# Mutating a minibinder against a Chitinophaga N-acetyltransferase

The target is a RimJ/RimL family protein N-acetyltransferase from Chitinophaga.

Target sequence: MNFNTDTYRLQLKNLTLHHAPFILELLNTEGWKTFIGERYIHTILDARAYIQRINGNPDIDYYVVYLKDTASPIGMISLIQRTYLPYRDIGYAFLPRYTGNGYALEAAKCVMDGLIAHTKQPVLYATTFPHNVSSIRLLDKLGLKLKQELQREHEEKLLLYEVDLDALRQQQK

Starting binder sequence: MPFKFESYGDYEEQREMAAIYFLKLLKRLMPGAGPGVYKEYLKRFAKLSLKEQKAVLKRLEKQ

This is the structural model for those sequences.
Amino acid sequence: MNFNTDTYRLQLKNLTLHHAPFILELLNTEGWKTFIGERYIHTILDARAYIQRINGNPDIDYYVVYLKDTASPIGMISLIQRTYLPYRDIGYAFLPRYTGNGYALEAAKCVMDGLIAHTKQPVLYATTFPHNVSSIRLLDKLGLKLKQELQREHEEKLLLYEVDLDALRQQQK
Amino acid sequence: MPFKFESYGDYEEQREMAAIYFLKLLKRLMPGAGPGVYKEYLKRFAKLSLKEQKAVLKRLEKQ
């Protein structure tokens, strides 16, 4: 999905090779490694290769979140079509110094509003670990509800959240 | 449409990125081994669980 969106404090941009230094920083945070998973991005060259791989995959969209005041990238929102879900899920990751200010919620809501306005996608999903309390709070504030637990042998349990986007579209009429 | 559970999070992406990194480490540690040797090691690495793959990568990083 290719849209430019502004919020009160933020601007969201599509992922490009220009973001390689930001990707290198973000993917090496403890939050990313703990809750999303290691990608072994150690250099700018690794980050550029990673961005090309992501942008070459039609099932993955990354949006880089900029703080308008500083014109600095601060986080990322993802929309991913998983093989085990019928529709895209939403994800997020922000640099530690930009957590606790409502930026993740503001950015995620912007993306969800874009899906409502510009697509016919009927349901939005999200997955998160049960111990990721901040993610669970964000999903609650976005209006997603716990649907079920997901677990495979030898893997950690995940919570699957969802929201009916068609119902939200109907409320806006 | 039926809803099916297979894996969670970014498990498949983690495994693919682990394999890419494993090959990078192999080429650094055994630069003269050649593609046939690398392919054999990658085949064995791919059979490991993600947990085992992470342990192998940590060990190789220290060499």
């Amino acid at each position: 999905m290719n849209f430019n969106t502004d919020t009160y404090r933020l601007q969201l941009k599509n992922l490009t090779l220009h973001h390689a230094p930001f990707i290198l920083e973000l993917l090496n945070t403890e939050g990313w490694k703990t809750f999303i998973g290691e990608r072994y991005i150690h250099t700018i060259l690794d980050a550029r290769a990673y961005i090309q791989r992501i942008n070459g995959n039609p099932d993955i969209d990354y949006y880089v979140v900029y703080l308008k005041d500083t014109a600095s990238p601060i986080g990322m929102i993802s929309l991913i079509q998983r093989t085990y879900l019928p529709y895209r899920d939403i994800g997020y990751a922000f640099l530690p110094r930009y957590t606790g200010n409502g930026y993740a919620l503001e950015a995620a809501k912007c993306v969800m509003d874009g899906l409502i306005a510009h697509t016919k996608q009927p349901v939005l999903y999200a997955t998160t670990f049960p111990h990721n309390v901040s993610s669970i709070r964000l999903l609650d504030k976005l209006g997603l509800k716990l649907k079920q637990e997901l677990q495979r042998e030898h893997e950690e349990k995940l919570l699957l959240y969802e929201v009916d986007l068609d119902a939200l579209r109907q409320q806006q009429k | 449409m039926p809803f099916k559970f297979e894996s969670y999070g970014d498990y498949e992406e983690q495994r693919e990125m682990a394999a890419i990194y494993f090959l990078k480490l192999l080429k650094r540690l055994m630069p003269g081994a050649g593609p046939g040797v690398y392919k054999e090691y990658l085949k064995r690495f791919a059979k490991l669980s993600l947990k085992e793959q992470k342990a192998v990568l940590k060990r190789l990083e220290k060499q």

All structures and binding outcomes here are computational predictions, and none has been measured.

## Round 1: E6Y

What does E6Y do in the binder's N-terminal loop?

The mutant is expected to be a stronger binder and becomes the parent sequence. Glu6 only grazes target Tyr84. In a shifted pose, Tyr6 lies against target Gly31, Trp32, Phe35 and Ala93, hydrogen-bonds to Thr29 and the Phe94 backbone, and bonds to Asn132 through its own backbone. A ring with a polar tip plausibly suits this aromatic pocket, though new packing by binder Phe5 and Ser7 may also contribute.

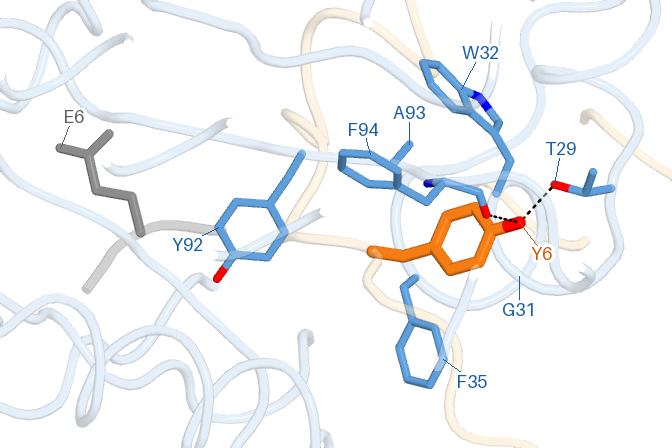
E6Y near target Thr29, Trp32 and Phe35, with the old binder laid onto the new pose (old side chain gray, new orange, target residues blue). These views use one predicted model apiece and draw its polar contacts as dashes; the text counts only contacts that most of the models share.

## Round 2: E12Y, I20D, Y21Q

How does the binder's first helix take E12Y, I20D and Y21Q?

A weaker binder is expected, so the parent sequence stays. Tyr12 scarcely reaches the target, and Asp20 replaces packing against target Arg53 with a salt bridge. Gln21 keeps target Tyr40 but loses His42. Reduced packing may outweigh the new charge pair, but no mutation is isolated.

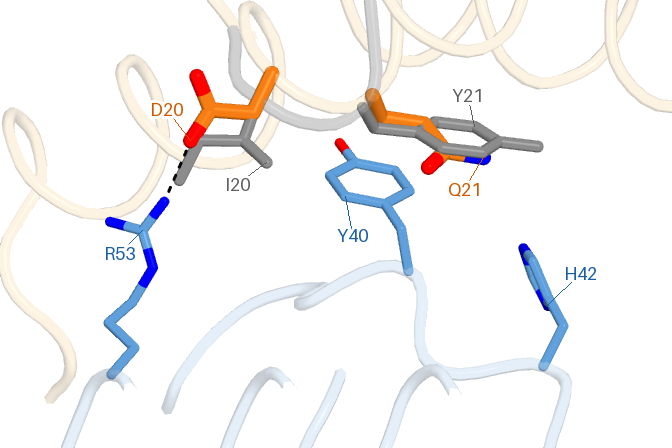
Y21Q and I20D beside target Tyr40, His42 and Arg53.

## Round 3: F3W, M17W, K54R

Do the larger side chains of F3W, M17W and K54R matter?

Predicted binding is about the same, and the mutations are dropped. Trp17 keeps methionine's contacts with target Arg39 and Tyr50 and adds Arg53, while binder positions 3 and 54 remain peripheral. Extra bulk appears to bring no net benefit.

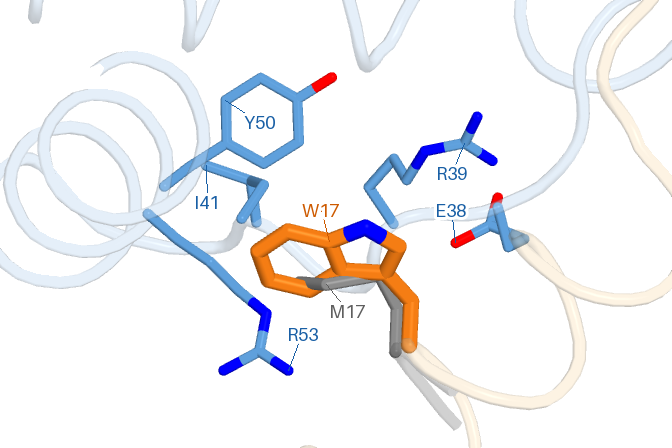
M17W among target Arg39, Tyr50 and Arg53.

## Round 4: F5M, Y6R, Y8Q

What follows from rewriting the loop with F5M, Y6R and Y8Q?

The variant is expected to be a comparable binder and is not kept. The pose shifts: Met5 touches only lightly, Arg6 exchanges most of tyrosine's contacts for target Phe129, and Gln8 moves to target Tyr84 and Arg152. The contacts do not explain why these losses cost so little.

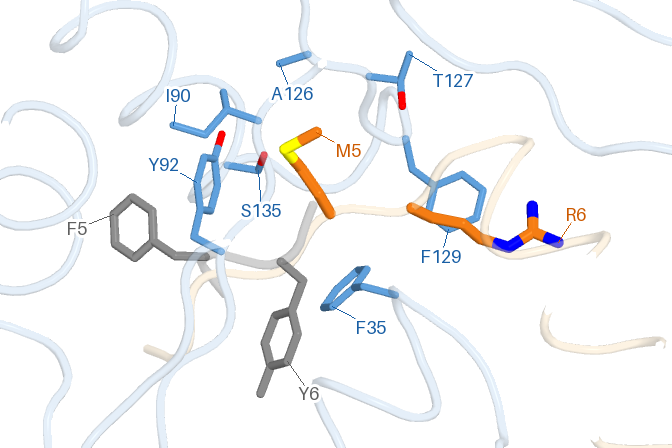
Y6R and F5M near target Phe35, Tyr92 and Phe129, with the old binder laid onto the new pose.

## Round 5: P2A

Does P2A, near the binder's N-terminus, have an effect?

Expected binding hardly moves, and proline stays. Neither residue makes a lasting target contact, which suggests that the interface does not need proline's rigidity here.

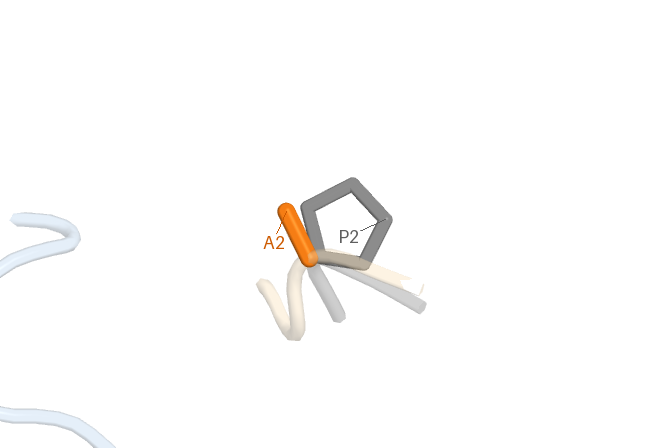
P2A, with no target residue close enough to draw.

## Round 6: S7G

What happens when S7G removes a small polar side chain?

This is expected to be a weaker binder, so serine is retained. Ser7 rests against target Gly91 and Tyr92, bonding to the Tyr92 backbone through both its hydroxyl and its own backbone. Gly7 makes only glancing contacts. The serine probably pins the loop to this target strand.

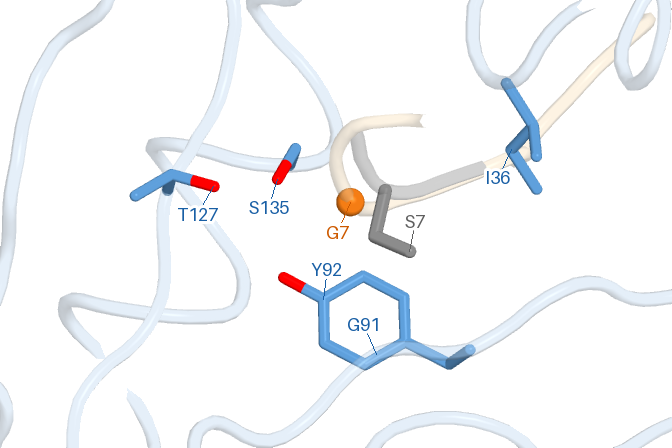
S7G beside target Gly91, Tyr92 and Thr127.

## Round 7: K4A

How does trimming a lysine with K4A affect the design?

A similar binder is expected, and the parent sequence stands. Lys4 bonds to target Ser134 through its backbone, whereas Ala4 just brushes target Phe94, Pro96 and Thr99. Both the bond and the charge seem dispensable.

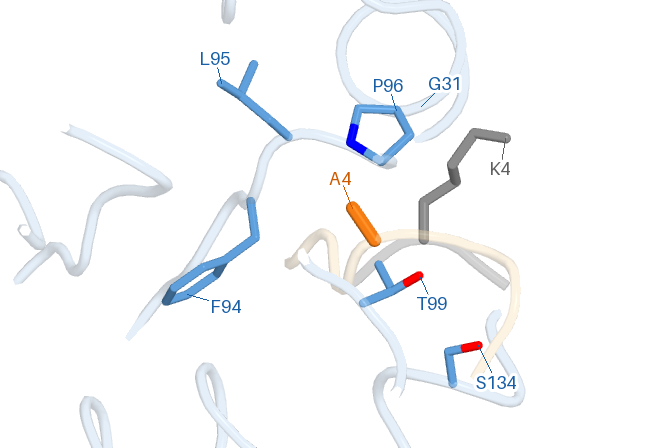
K4A near target Pro96, Thr99 and Ser134.

## Round 8: Y6N, Y8W, E13Q

Where do Y6N, Y8W and E13Q leave the binder?

Predicted binding stays level, and none is carried forward. In a shifted pose, Asn6 leaves tyrosine's pocket to bond with the backbones of target Ile90, Tyr92 and Thr127, while Trp8 reaches target Trp32, Ile36 and Ile80. Gln13 loses the salt bridge to target Arg53 but hydrogen-bonds to Arg39. Tryptophan may partly replace the missing ring at position 6.

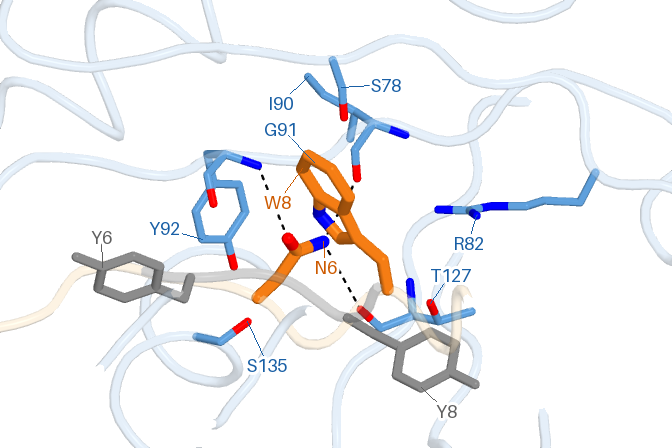
Y6N and Y8W with target Ile90, Gly91, Tyr92 and Thr127.

## Round 9: G9V, D10Q, Y11H

What do G9V, D10Q and Y11H do where the binder's loop meets its first helix?

They are expected to make a weaker binder and are discarded. Val9 gives up glycine's backbone bond to target Phe35 and settles against Phe129 and Leu158, while binder Tyr8 loses target Thr127 and Phe129. Gln10 lacks aspartate's salt bridge to target Arg82, and His11 still meets target Glu155. Valine may displace its neighbor, though the lost charge could also matter.

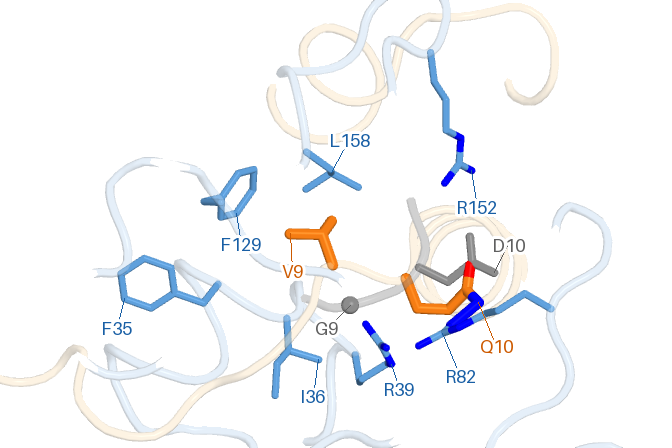
G9V and D10Q near target Phe35, Arg82, Phe129 and Leu158.

## Round 10: D10S, Y21L, E61D

How does the combination D10S, Y21L and E61D fare?

A far weaker binder is expected, leaving the parent sequence in place. Ser10 cannot form the salt bridge to target Arg82, Leu21 holds target Tyr40 but not His42, and Asp61 loses a faint touch on that histidine. Positions 10 and 21 are the likelier causes, although their effects cannot be separated.

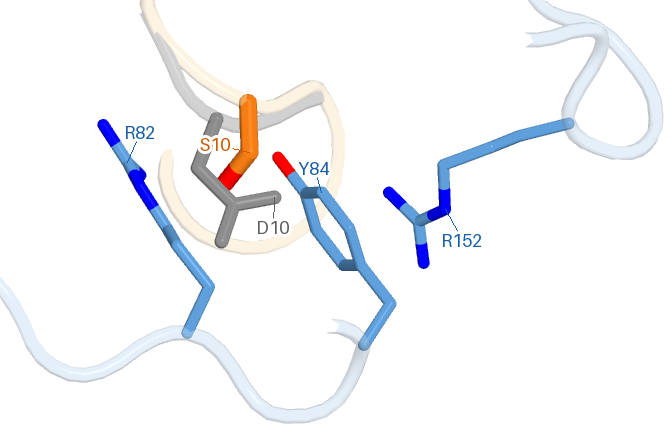
D10S beside target Arg82, Tyr84 and Arg152.

## Round 11: L57K

What comes of adding a charge to the binder's third helix with L57K?

The mutant is expected to be a weaker binder, so leucine stays. Lys57 keeps the contact with target Tyr40 and adds a salt bridge to Glu38, so contacts alone do not explain the decline. Leucine may simply be a better nonpolar partner for the ring.

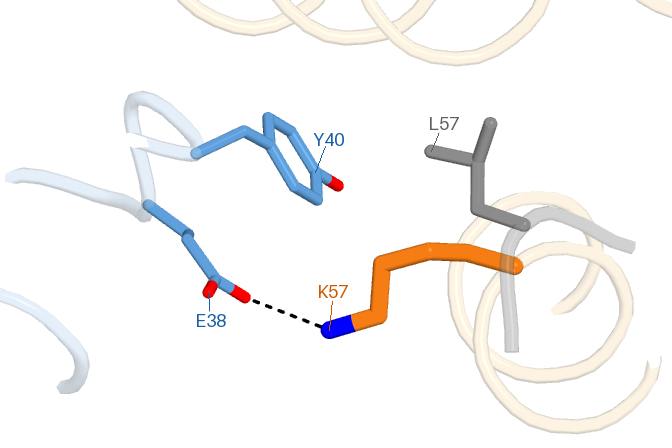
L57K next to target Glu38 and Tyr40.

## Round 12: K4R

Does K4R, which preserves the charge, change anything?

The predicted strength is much the same, and lysine remains. Arg4 loses the backbone bond to target Ser134 and only skims that residue and Thr99. As with alanine, the position appears tolerant.

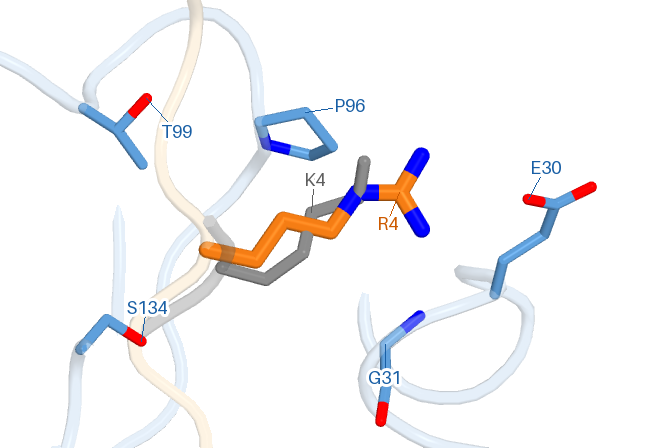
K4R near target Pro96, Thr99 and Ser134.

## Round 13: K54E

What does the charge reversal K54E do?

An equivalent binder is expected, and the mutation is not adopted. Glu54 hydrogen-bonds to target Tyr40, which Lys54 hardly reaches. Such a bond may do little more than replace bonds to water.

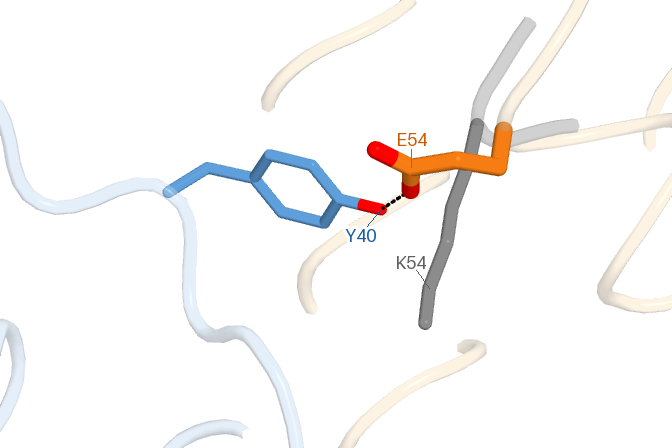
K54E beside target Tyr40.

## Round 14: F5M, E13D, M17Q

How does the design respond to F5M, E13D and M17Q?

It is expected to be a far stronger binder, and all three mutations enter the parent sequence. Met5 keeps phenylalanine's backbone bond to target Phe94 and most of its packing, trading Thr99 for Tyr92 and Phe94. Glu13 forms a salt bridge with target Arg53 alone, whereas Asp13 pairs with both Arg39 and Arg53 and hydrogen-bonds to Tyr50. Gln17 preserves methionine's packing and adds hydrogen bonds to target Arg53 and the Arg39 backbone.

A flexible side chain in the hydrophobic pocket and a polar network around the arginines could both help, but no single mutation can be credited.

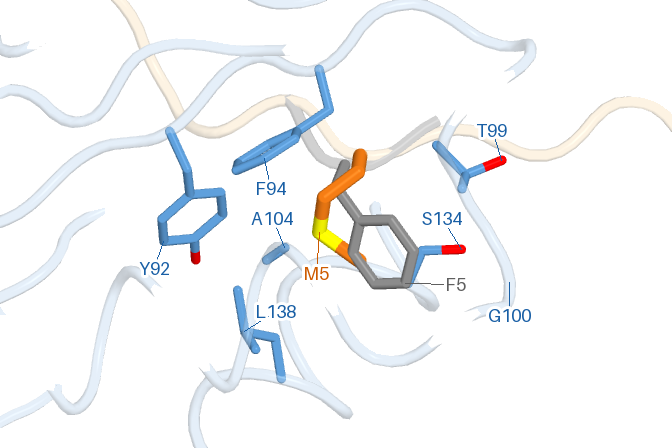
F5M among target Tyr92, Phe94, Ala104 and Leu138.

## Round 15: S7V, G9V, Y21T

What is the effect of the β-branched residues in S7V, G9V and Y21T?

The result is expected to be a far weaker binder than the new parent sequence and is set aside. Val7 keeps the backbone pairing with target Tyr92 but has no hydroxyl to bond with. Val9 again occupies target Phe129 and Leu158, as binder Tyr8 loses target Thr127. Thr21 misses target His42. Each change echoes an earlier setback, so the costs may add up.

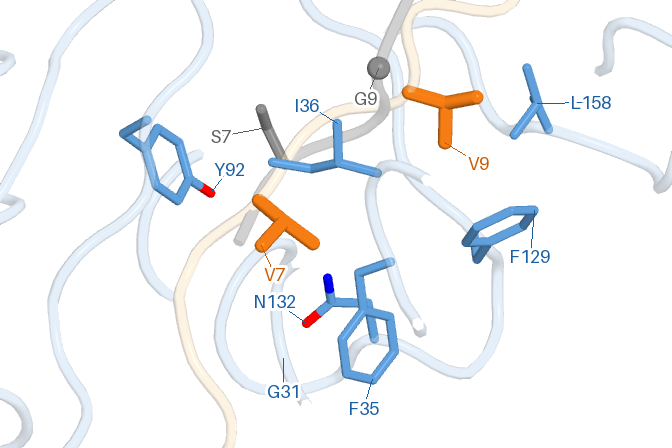
S7V and G9V near target Phe35, Tyr92, Phe129 and Leu158.

## Round 16: S7G

How does S7G behave in the current parent sequence?

Once more a weaker binder is expected, and serine stays. Gly7 loses serine's packing and hydrogen bonds at target Gly91 and Tyr92, and merely grazes Tyr84. Seeing this in both backgrounds supports an anchoring role for Ser7.

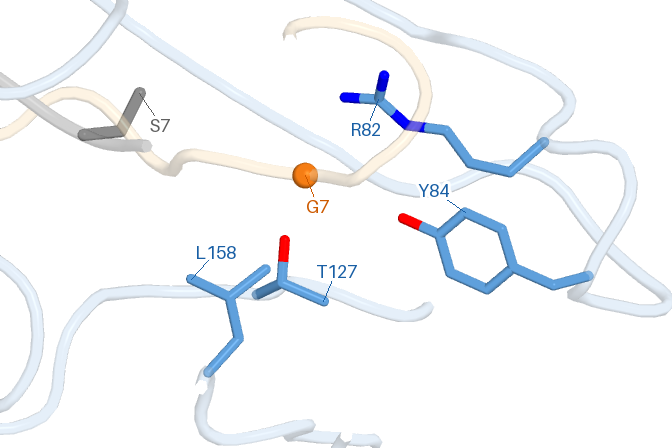
S7G near target Arg82, Tyr84 and Thr127, with the old binder laid onto the new pose.

## Round 17: F3V, Y8A, A19G

What happens when F3V, Y8A and A19G shrink three side chains?

Expected binding is about unchanged, so the parent sequence is kept. Ala8 loses tyrosine's contacts with target Arg82 and Glu155, but stays against Phe129 and Leu158 and pairs with the Thr127 backbone. Val3 engages target Thr99 more closely, and binder position 19 remains off the interface. New backbone bonds may offset the lost ring.

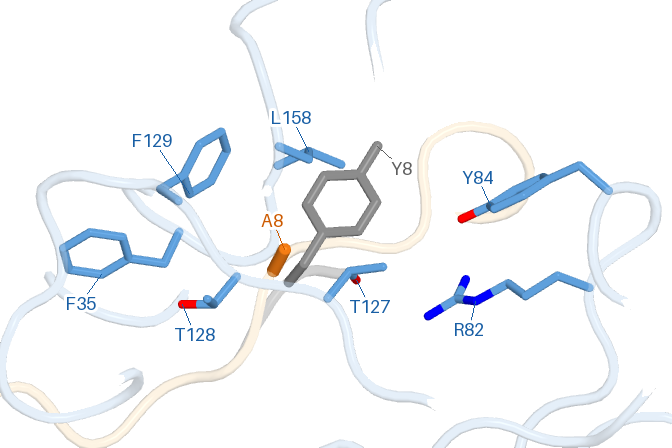
Y8A beside target Arg82, Thr127, Phe129 and Leu158.

## What this target wants from a binder

The best design comes from round 14, carries F5M, E6Y, E13D and M17Q, and is expected to be a far stronger binder than the start.

Final sequence: MPFKMYSYGDYEDQREQAAIYFLKLLKRLMPGAGPGVYKEYLKRFAKLSLKEQKAVLKRLEKQ

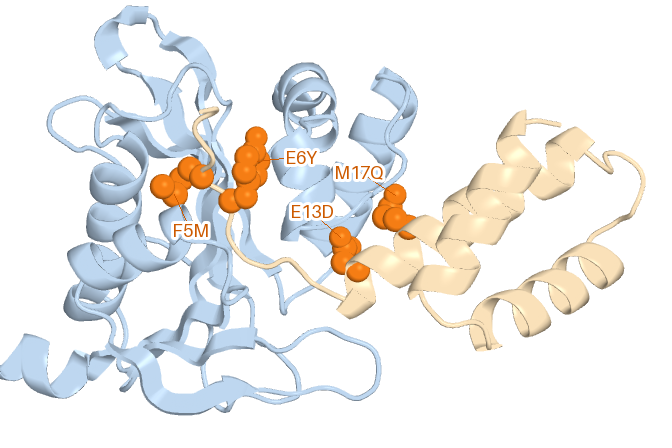
The whole final complex, with the target pale blue, the binder pale orange and side chains that differ from the start as orange spheres.

The predictions favor a binder loop lying along the target strand from Gly91 to Phe94. It carries a hydrophobic residue at position 5, tyrosine at 6 against target Trp32 and Phe35, and serine at 7 for hydrogen bonding. Single mutations support Tyr6 and Ser7, although other residues at 6 break even in combinations that shift the pose. Position 8 accepts varied sizes alongside other mutations.

On the binder's helices, the predictions favor Asp13 and Gln17 facing target Arg39, Tyr50 and Arg53, a pairing introduced together with Met5. They also favor Tyr21 across target Tyr40 and His42, and nonpolar Leu57 beside that same target tyrosine.

The modelled results argue against glycine at binder position 7 and lysine at 57. Valine at 9 and replacements of Asp10 or Tyr21 also look unfavorable, though that evidence comes only from combined mutations. The substitutions tried at positions 2, 4 and 54 make little predicted difference, and an added salt bridge or hydrogen bond does not by itself promise a gain.